Nanobody mutations at a helical site on arsenate reductase

A surface that mixes small alanines with charged residues poses an awkward chemical problem: it offers little nonpolar area to bury, and covering a charge has a cost unless the binder replaces the displaced water. The site considered here, formed by two helices and adjoining loops of arsenate reductase from Bacteria candidate phyla, was such a surface. All structures and binding outcomes below were computed rather than measured.

Target sequence: MRAILYDKSCDCPASELARRALADARVDFESRSLEAHPVDRDGALRLARGAKRFLVKTGAGFVRRDAVEEPVSDAQALDWLLHEDGLLRVPVLVWGDLLVRGYTDELYARALAEPPAPS

Starting nanobody (VHH): QVQLVESGGGLVRPGGSLRLSCAASGSDVSSMYMGWYRQAPGKQRELVARILTDGTLYYADSVKGRFTISRDNAKNAVYLQMNSLKPEDTAVYYCNAIELHGRLRNYWGQGTQVTVSS

Backbone model:
Amino acid sequence: MRAILYDKSCDCPASELARRALADARVDFESRSLEAHPVDRDGALRLARGAKRFLVKTGAGFVRRDAVEEPVSDAQALDWLLHEDGLLRVPVLVWGDLLVRGYTDELYARALAEPPAPS
Amino acid sequence: QVQLVESGGGLVRPGGSLRLSCAASGSDVSSMYMGWYRQAPGKQRELVARILTDGTLYYADSVKGRFTISRDNAKNAVYLQMNSLKPEDTAVYYCNAIELHGRLRNYWGQGTQVTVSS
């Protein structure tokens, strides 16, 4: 399964770090830049509904959510995924049934340590 | 700089066993997320087993019950015990370390070939 990284091509250090982390880990991925392909509210909801596991950056660390056991409402998904300008917060990694929002070293180390579930 | 050296690969018959070793230097295996990946010809590299710093284990579904990852902190090594081997397990096996000291870094060994064939 090929991963998709929603990112920005410039002026986004978190996107650069995410791309580097995936490349260093030898993950096969496609970048999909928000500049060329903006993702709005409906797009963000479609991504969230496709995921069964979430790893989401928070101000205190990150949250891990198993959406099969504790479903993610649309309101929660938008709070996690949508920037105040109405576009997807980047970076967002979609990897099988895993969605990772944001970048920290610990967050990506955890994503890389937990293999994606079969689709 | 972390360096990883795998050993223990070889040719084995179906149903046989092998034990892979990964010797680490430059950092303690207890402070890194250690793992084994494999890559068969024409396929993507896939995670086989992982051991986290707190001892949490992960296995790919295809190897559960047959493979065991372990860590020996005194020898600064990790191991992959592979039992009930099948032709589908034929691959190059790579040791991987995820280190968070400073910045997130991935380290890879050179790989060791495992061939399961009659």

Numbering is sequential along each chain and follows no antibody scheme. Target residues are labelled as such, and all others belong to the nanobody.

In the starting model, Y33 of CDR1, R50 of CDR2, and I98, L100 and L104 of CDR3 lay along the helix spanning target D105 to A113. N106 of CDR3 and framework W108 met the other helix at target D24 and A25. Each mutant was made from, and compared with, the best design so far, initially this starting nanobody.

I98->L gave a poorer predicted binder. Isoleucine had rested against target A109 and L112, whereas the mutant could not be placed reliably. The two side chains are isomers, so the position of the branch probably mattered.

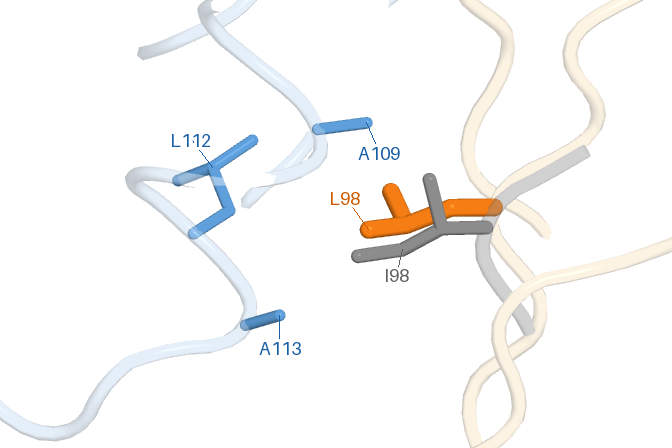
I98->L is shown by target A109, L112 and A113, with the old side chain gray, the new one orange and target residues blue. Throughout, dashed lines are the polar contacts of just the one model drawn; some don't hold up in repeat predictions, and the text doesn't count them.

R50->W was expected to reduce affinity. Arginine had hydrogen-bonded to the backbone of target L112 while lying against target A113. No dependable binding mode emerged with tryptophan, whose rigid ring may have been unable to reach that backbone.

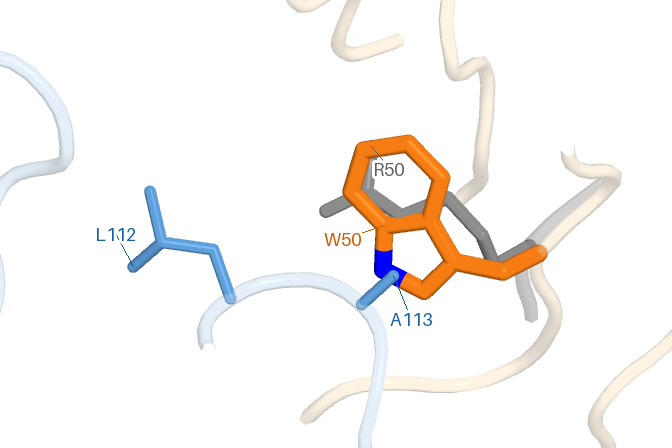
R50->W is shown beside target L112 and A113.

Y58->F, in CDR2, left predicted binding about unchanged and was not kept. Tyrosine had only grazed target P115, while phenylalanine lay against target E114 and P115. Closer contact with this loop brought no evident advantage.

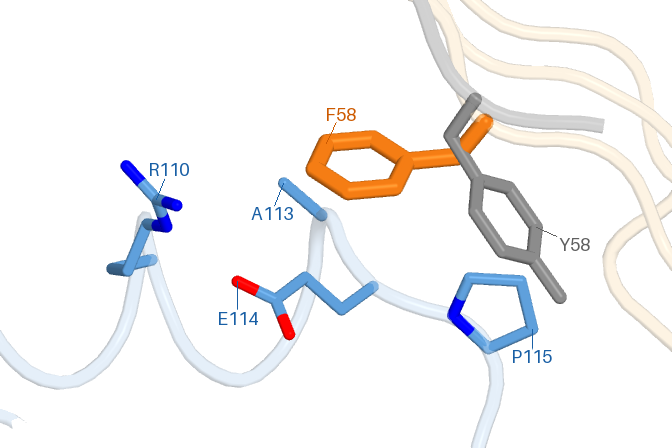
Y58->F is shown with target R110, A113, E114 and P115.

Y33->L/R50->Y/Y58->W/L100->G produced a large predicted loss. It replaced the ring over target A109 and A113, the arginine that bonded to the backbone, and the leucine covering target D105, E106 and A109. The resulting complex was uncertain, and no single mutation could be blamed.

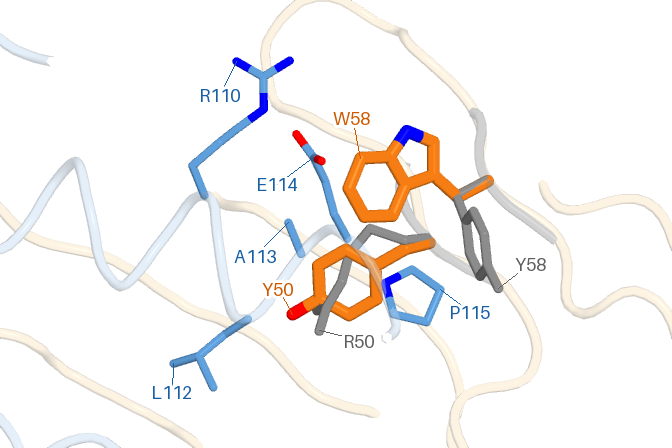
Y58->W and R50->Y are overlaid on the earlier pose near target R110 and L112 to P115.

R50->M underperformed in silico. Methionine is long and flexible like arginine, but its side chain cannot donate a hydrogen bond to target L112. The mutant had no well-defined placement, consistent with a need for arginine's polar tip.

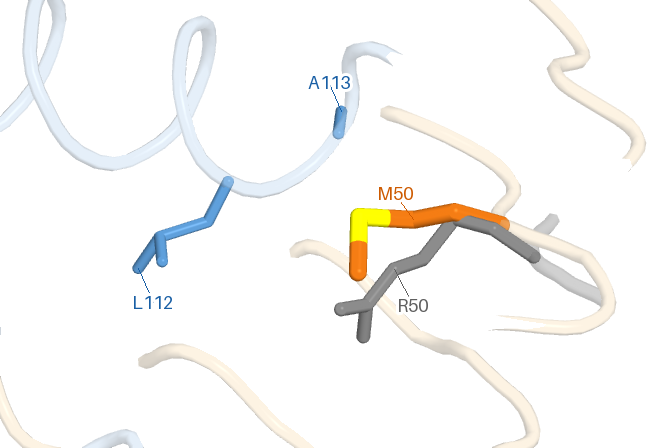
R50->M is shown next to target L112 and A113.

Y33->F/Y58->Q/L104->I/N106->S was far less likely to bind, by the model. L104 had contacted target D105, Y108 and A109, with its backbone hydrogen-bonded to that aspartate, and N106 had covered target D24 and A25. Reshaping both might have loosened CDR3, but the new contacts were unresolved and the four effects inseparable.

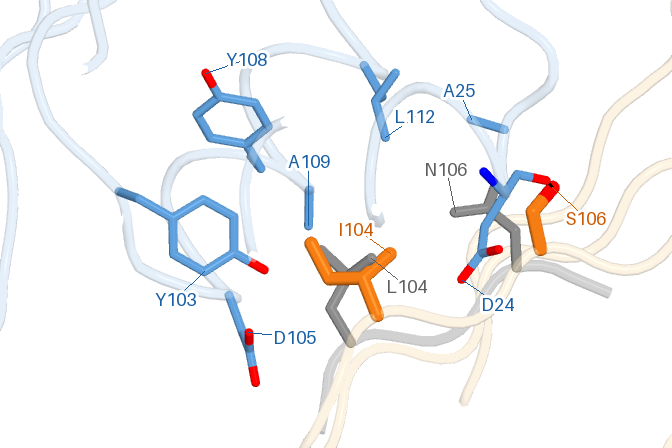
L104->I and N106->S are shown with target D24, A25, D105, Y108 and A109.

R103->L, in CDR3, gave a much poorer predicted binder. Arginine had made only glancing contact with target D105, yet the mutant lacked a credible orientation on the target. So marginal a contact did not explain the result.

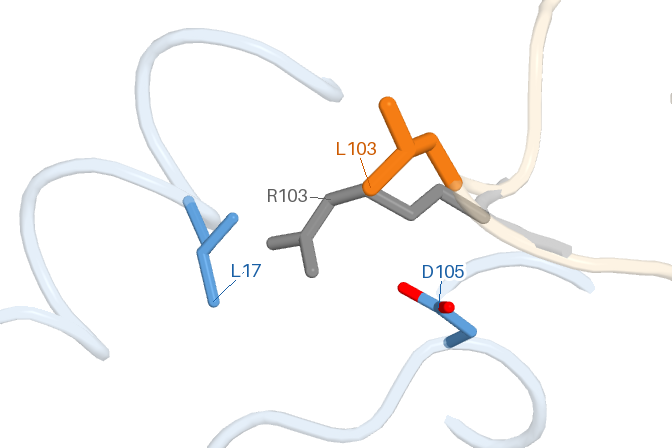
R103->L is overlaid on the earlier pose beside target L17 and D105.

R103->G was expected to enhance affinity, and this mutant became the best design so far. Glycine brushed target D105 just as arginine had, so the contacts again offered no explanation. Given the leucine result, the loop may have benefited from backbone conformations that glycine adopts more easily than other residues.

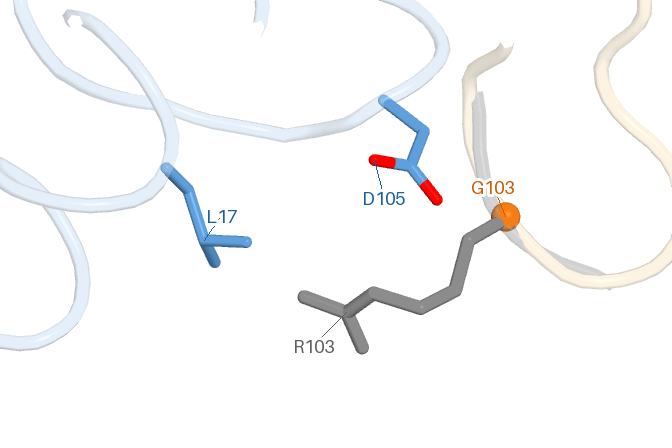
R103->G is shown near target L17 and D105.

I98->L, now in the presence of G103, caused a large predicted loss. Isoleucine's fit against target A109 and L112 again gave way to an uncertain complex, suggesting that the shape preference persisted in the altered loop.

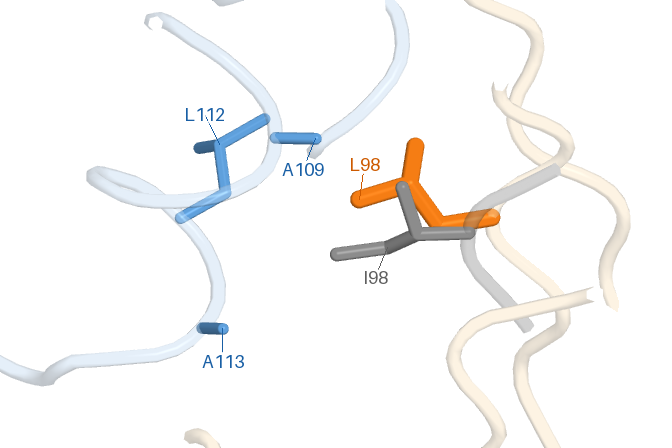
I98->L is shown against target A109, L112 and A113.

R50->M/I98->F/L104->R/N106->T underperformed severely in silico. It removed the hydrogen-bond donor to target L112, enlarged the side chain facing target A109 and L112, and put a charge where leucine had met target Y108. Any of these, or the threonine, could have contributed, and no trustworthy structure distinguished them.

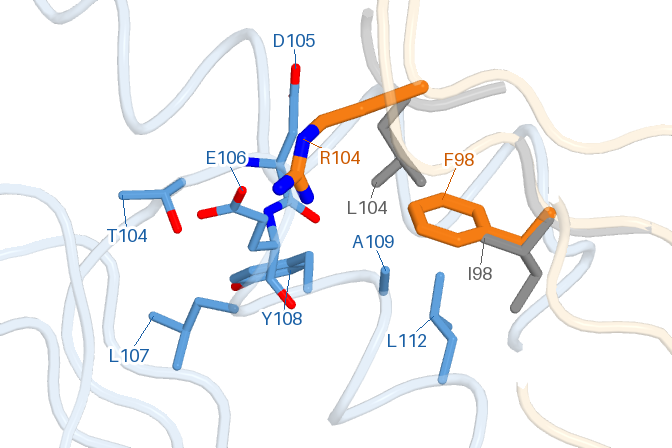
L104->R and I98->F are overlaid on the earlier pose along target T104 to A109 and L112.

Y58->V was expected to reduce affinity sharply. In the G103 design, Y58 hydrogen-bonded to target R110 and lay against target E114 and P115, whereas the valine mutant could not be positioned with confidence. Since phenylalanine had been tolerated earlier, the ring's reach perhaps mattered more than its hydroxyl.

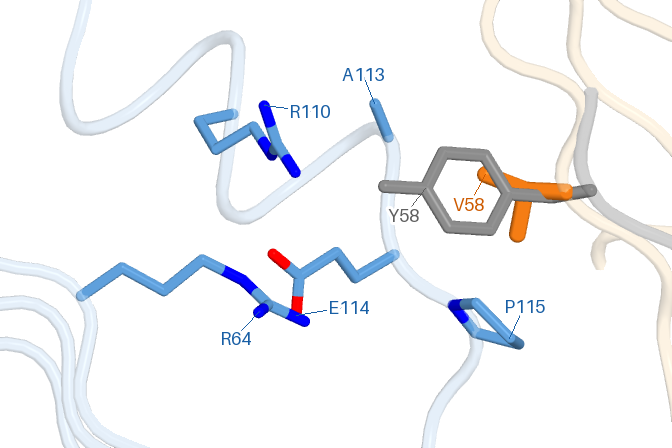
Y58->V is shown with target R110, A113, E114 and P115.

R50->Y/Y58->W/I98->L/L104->G was a far poorer predicted binder. The original residues had contacted a stretch from target D105 to P115, and no clear arrangement replaced theirs. I98->L had been very unfavorable alone, so little could be inferred about the other three.

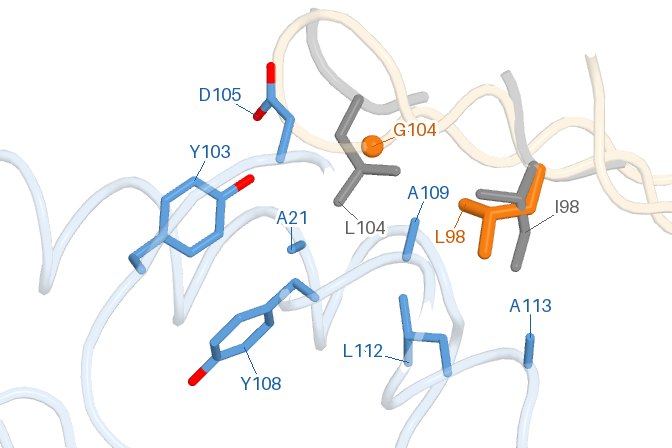
L104->G and I98->L are overlaid on the earlier pose by target D105, Y108, A109 and L112.

L52->E, in CDR2, made the nanobody much less likely to bind, by the model. Leucine had only skimmed target R110 and A113. Glutamate might in principle pair with that arginine, but the modelled complex was unreliable, and the sparse original contacts left the loss unexplained.

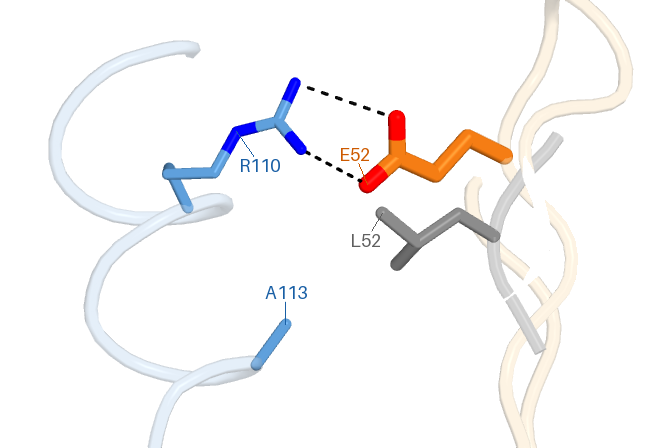
L52->E is shown beside target R110 and A113.

N106->R led to a large predicted loss. Asparagine had sat against target D24 and A25, and the mutant found no convincing fit despite the nearby acid. A long, charged side chain may have been hard to accommodate over the alanine.

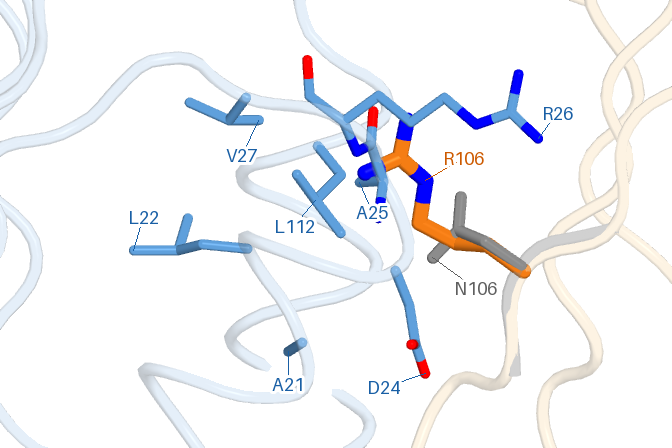
N106->R is overlaid on the earlier pose near target A21, D24, A25, R26 and L112.

R50->M, this time alongside G103, was expected to reduce affinity greatly. Without the arginine that engaged target L112 and A113, the binding geometry was again indeterminate, reinforcing the inference that its hydrogen bond mattered.

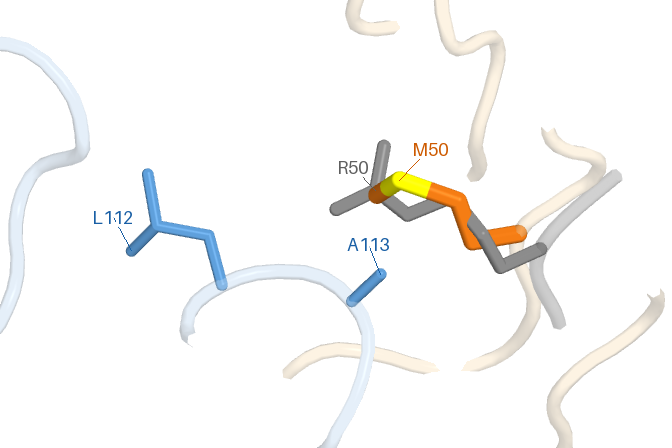
R50->M is shown with target L112 and A113.

N106->I produced a large predicted gain and was carried forward with G103. Isoleucine contacted target D24 and A25 as asparagine had, while I98 gained contact with target A113 and L104 lost contact with target Y108. A compact nonpolar side chain plausibly suited the alanine's methyl group better than an amide or a guanidinium, both of which are costly to strip of water.

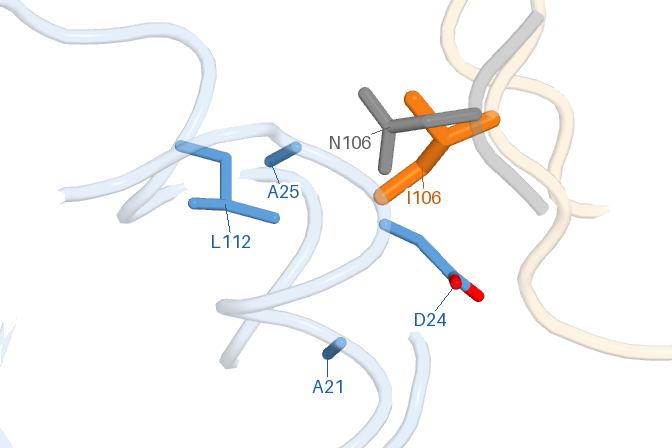
N106->I is shown among target A21, D24, A25 and L112.

Y33->F/T53->D/E99->D/R105->N outperformed the best design so far in silico and was kept. F33 retained tyrosine's contacts with target A109 and A113 and added target R110. Position 53 in CDR2 and positions 99 and 105 in CDR3 made no persistent target contact before or after. They could still have acted through charge or loop shape, so the gain could not be assigned to F33 alone.

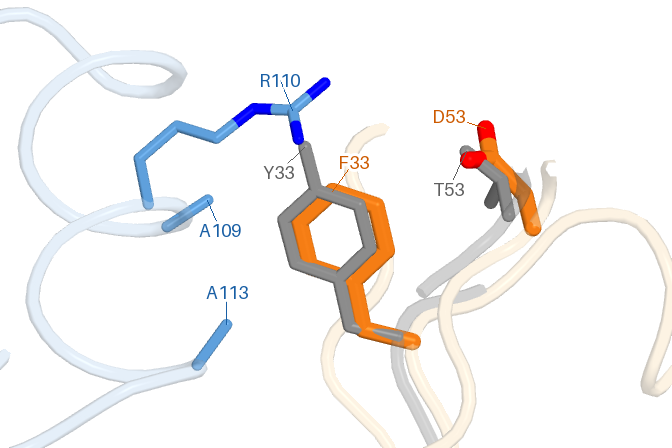
Y33->F and T53->D are shown with target A109, R110 and A113.

The best design overall carried Y33->F/T53->D/E99->D/R103->G/R105->N/N106->I. It was a far better predicted binder than the starting nanobody, and its interface was modelled with confidence.

Final nanobody: QVQLVESGGGLVRPGGSLRLSCAASGSDVSSMFMGWYRQAPGKQRELVARILDDGTLYYADSVKGRFTISRDNAKNAVYLQMNSLKPEDTAVYYCNAIDLHGGLNIYWGQGTQVTVSS

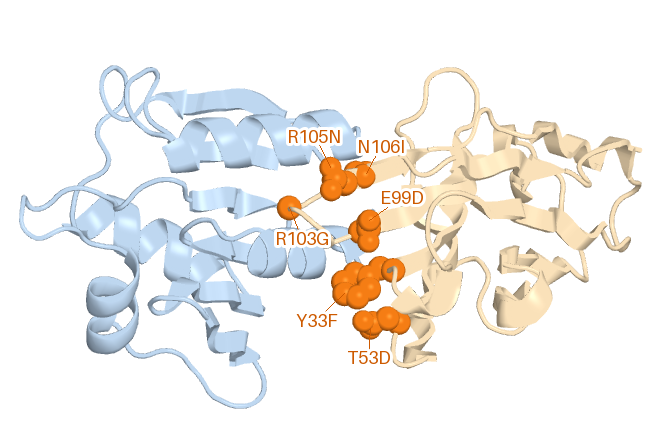
The whole final complex is shown with the target pale blue, the nanobody pale orange and side chains that differ from the start as orange spheres.

Taken together, the predictions favored closely fitting nonpolar side chains over the target's alanines: I98 on target A109, L112 and A113, I106 on target D24 and A25, and an aromatic ring at nanobody position 33. L100 and L104 covered target D105 and A109, although neither was mutated alone. Hydrogen bonds complemented this packing, with R50 reaching the backbone of target L112 and A113 in the final model, and the unvaried W108 reaching that of target D24. At the periphery, the predictions favored tyrosine or phenylalanine at nanobody position 58 and glycine at 103. They argued against leucine at 98 or 103, methionine or tryptophan at 50, valine at 58, glutamate at 52 and arginine at 106. Nonpolar character alone was therefore not enough in the models, and neither was a new charge near an opposite one on the target.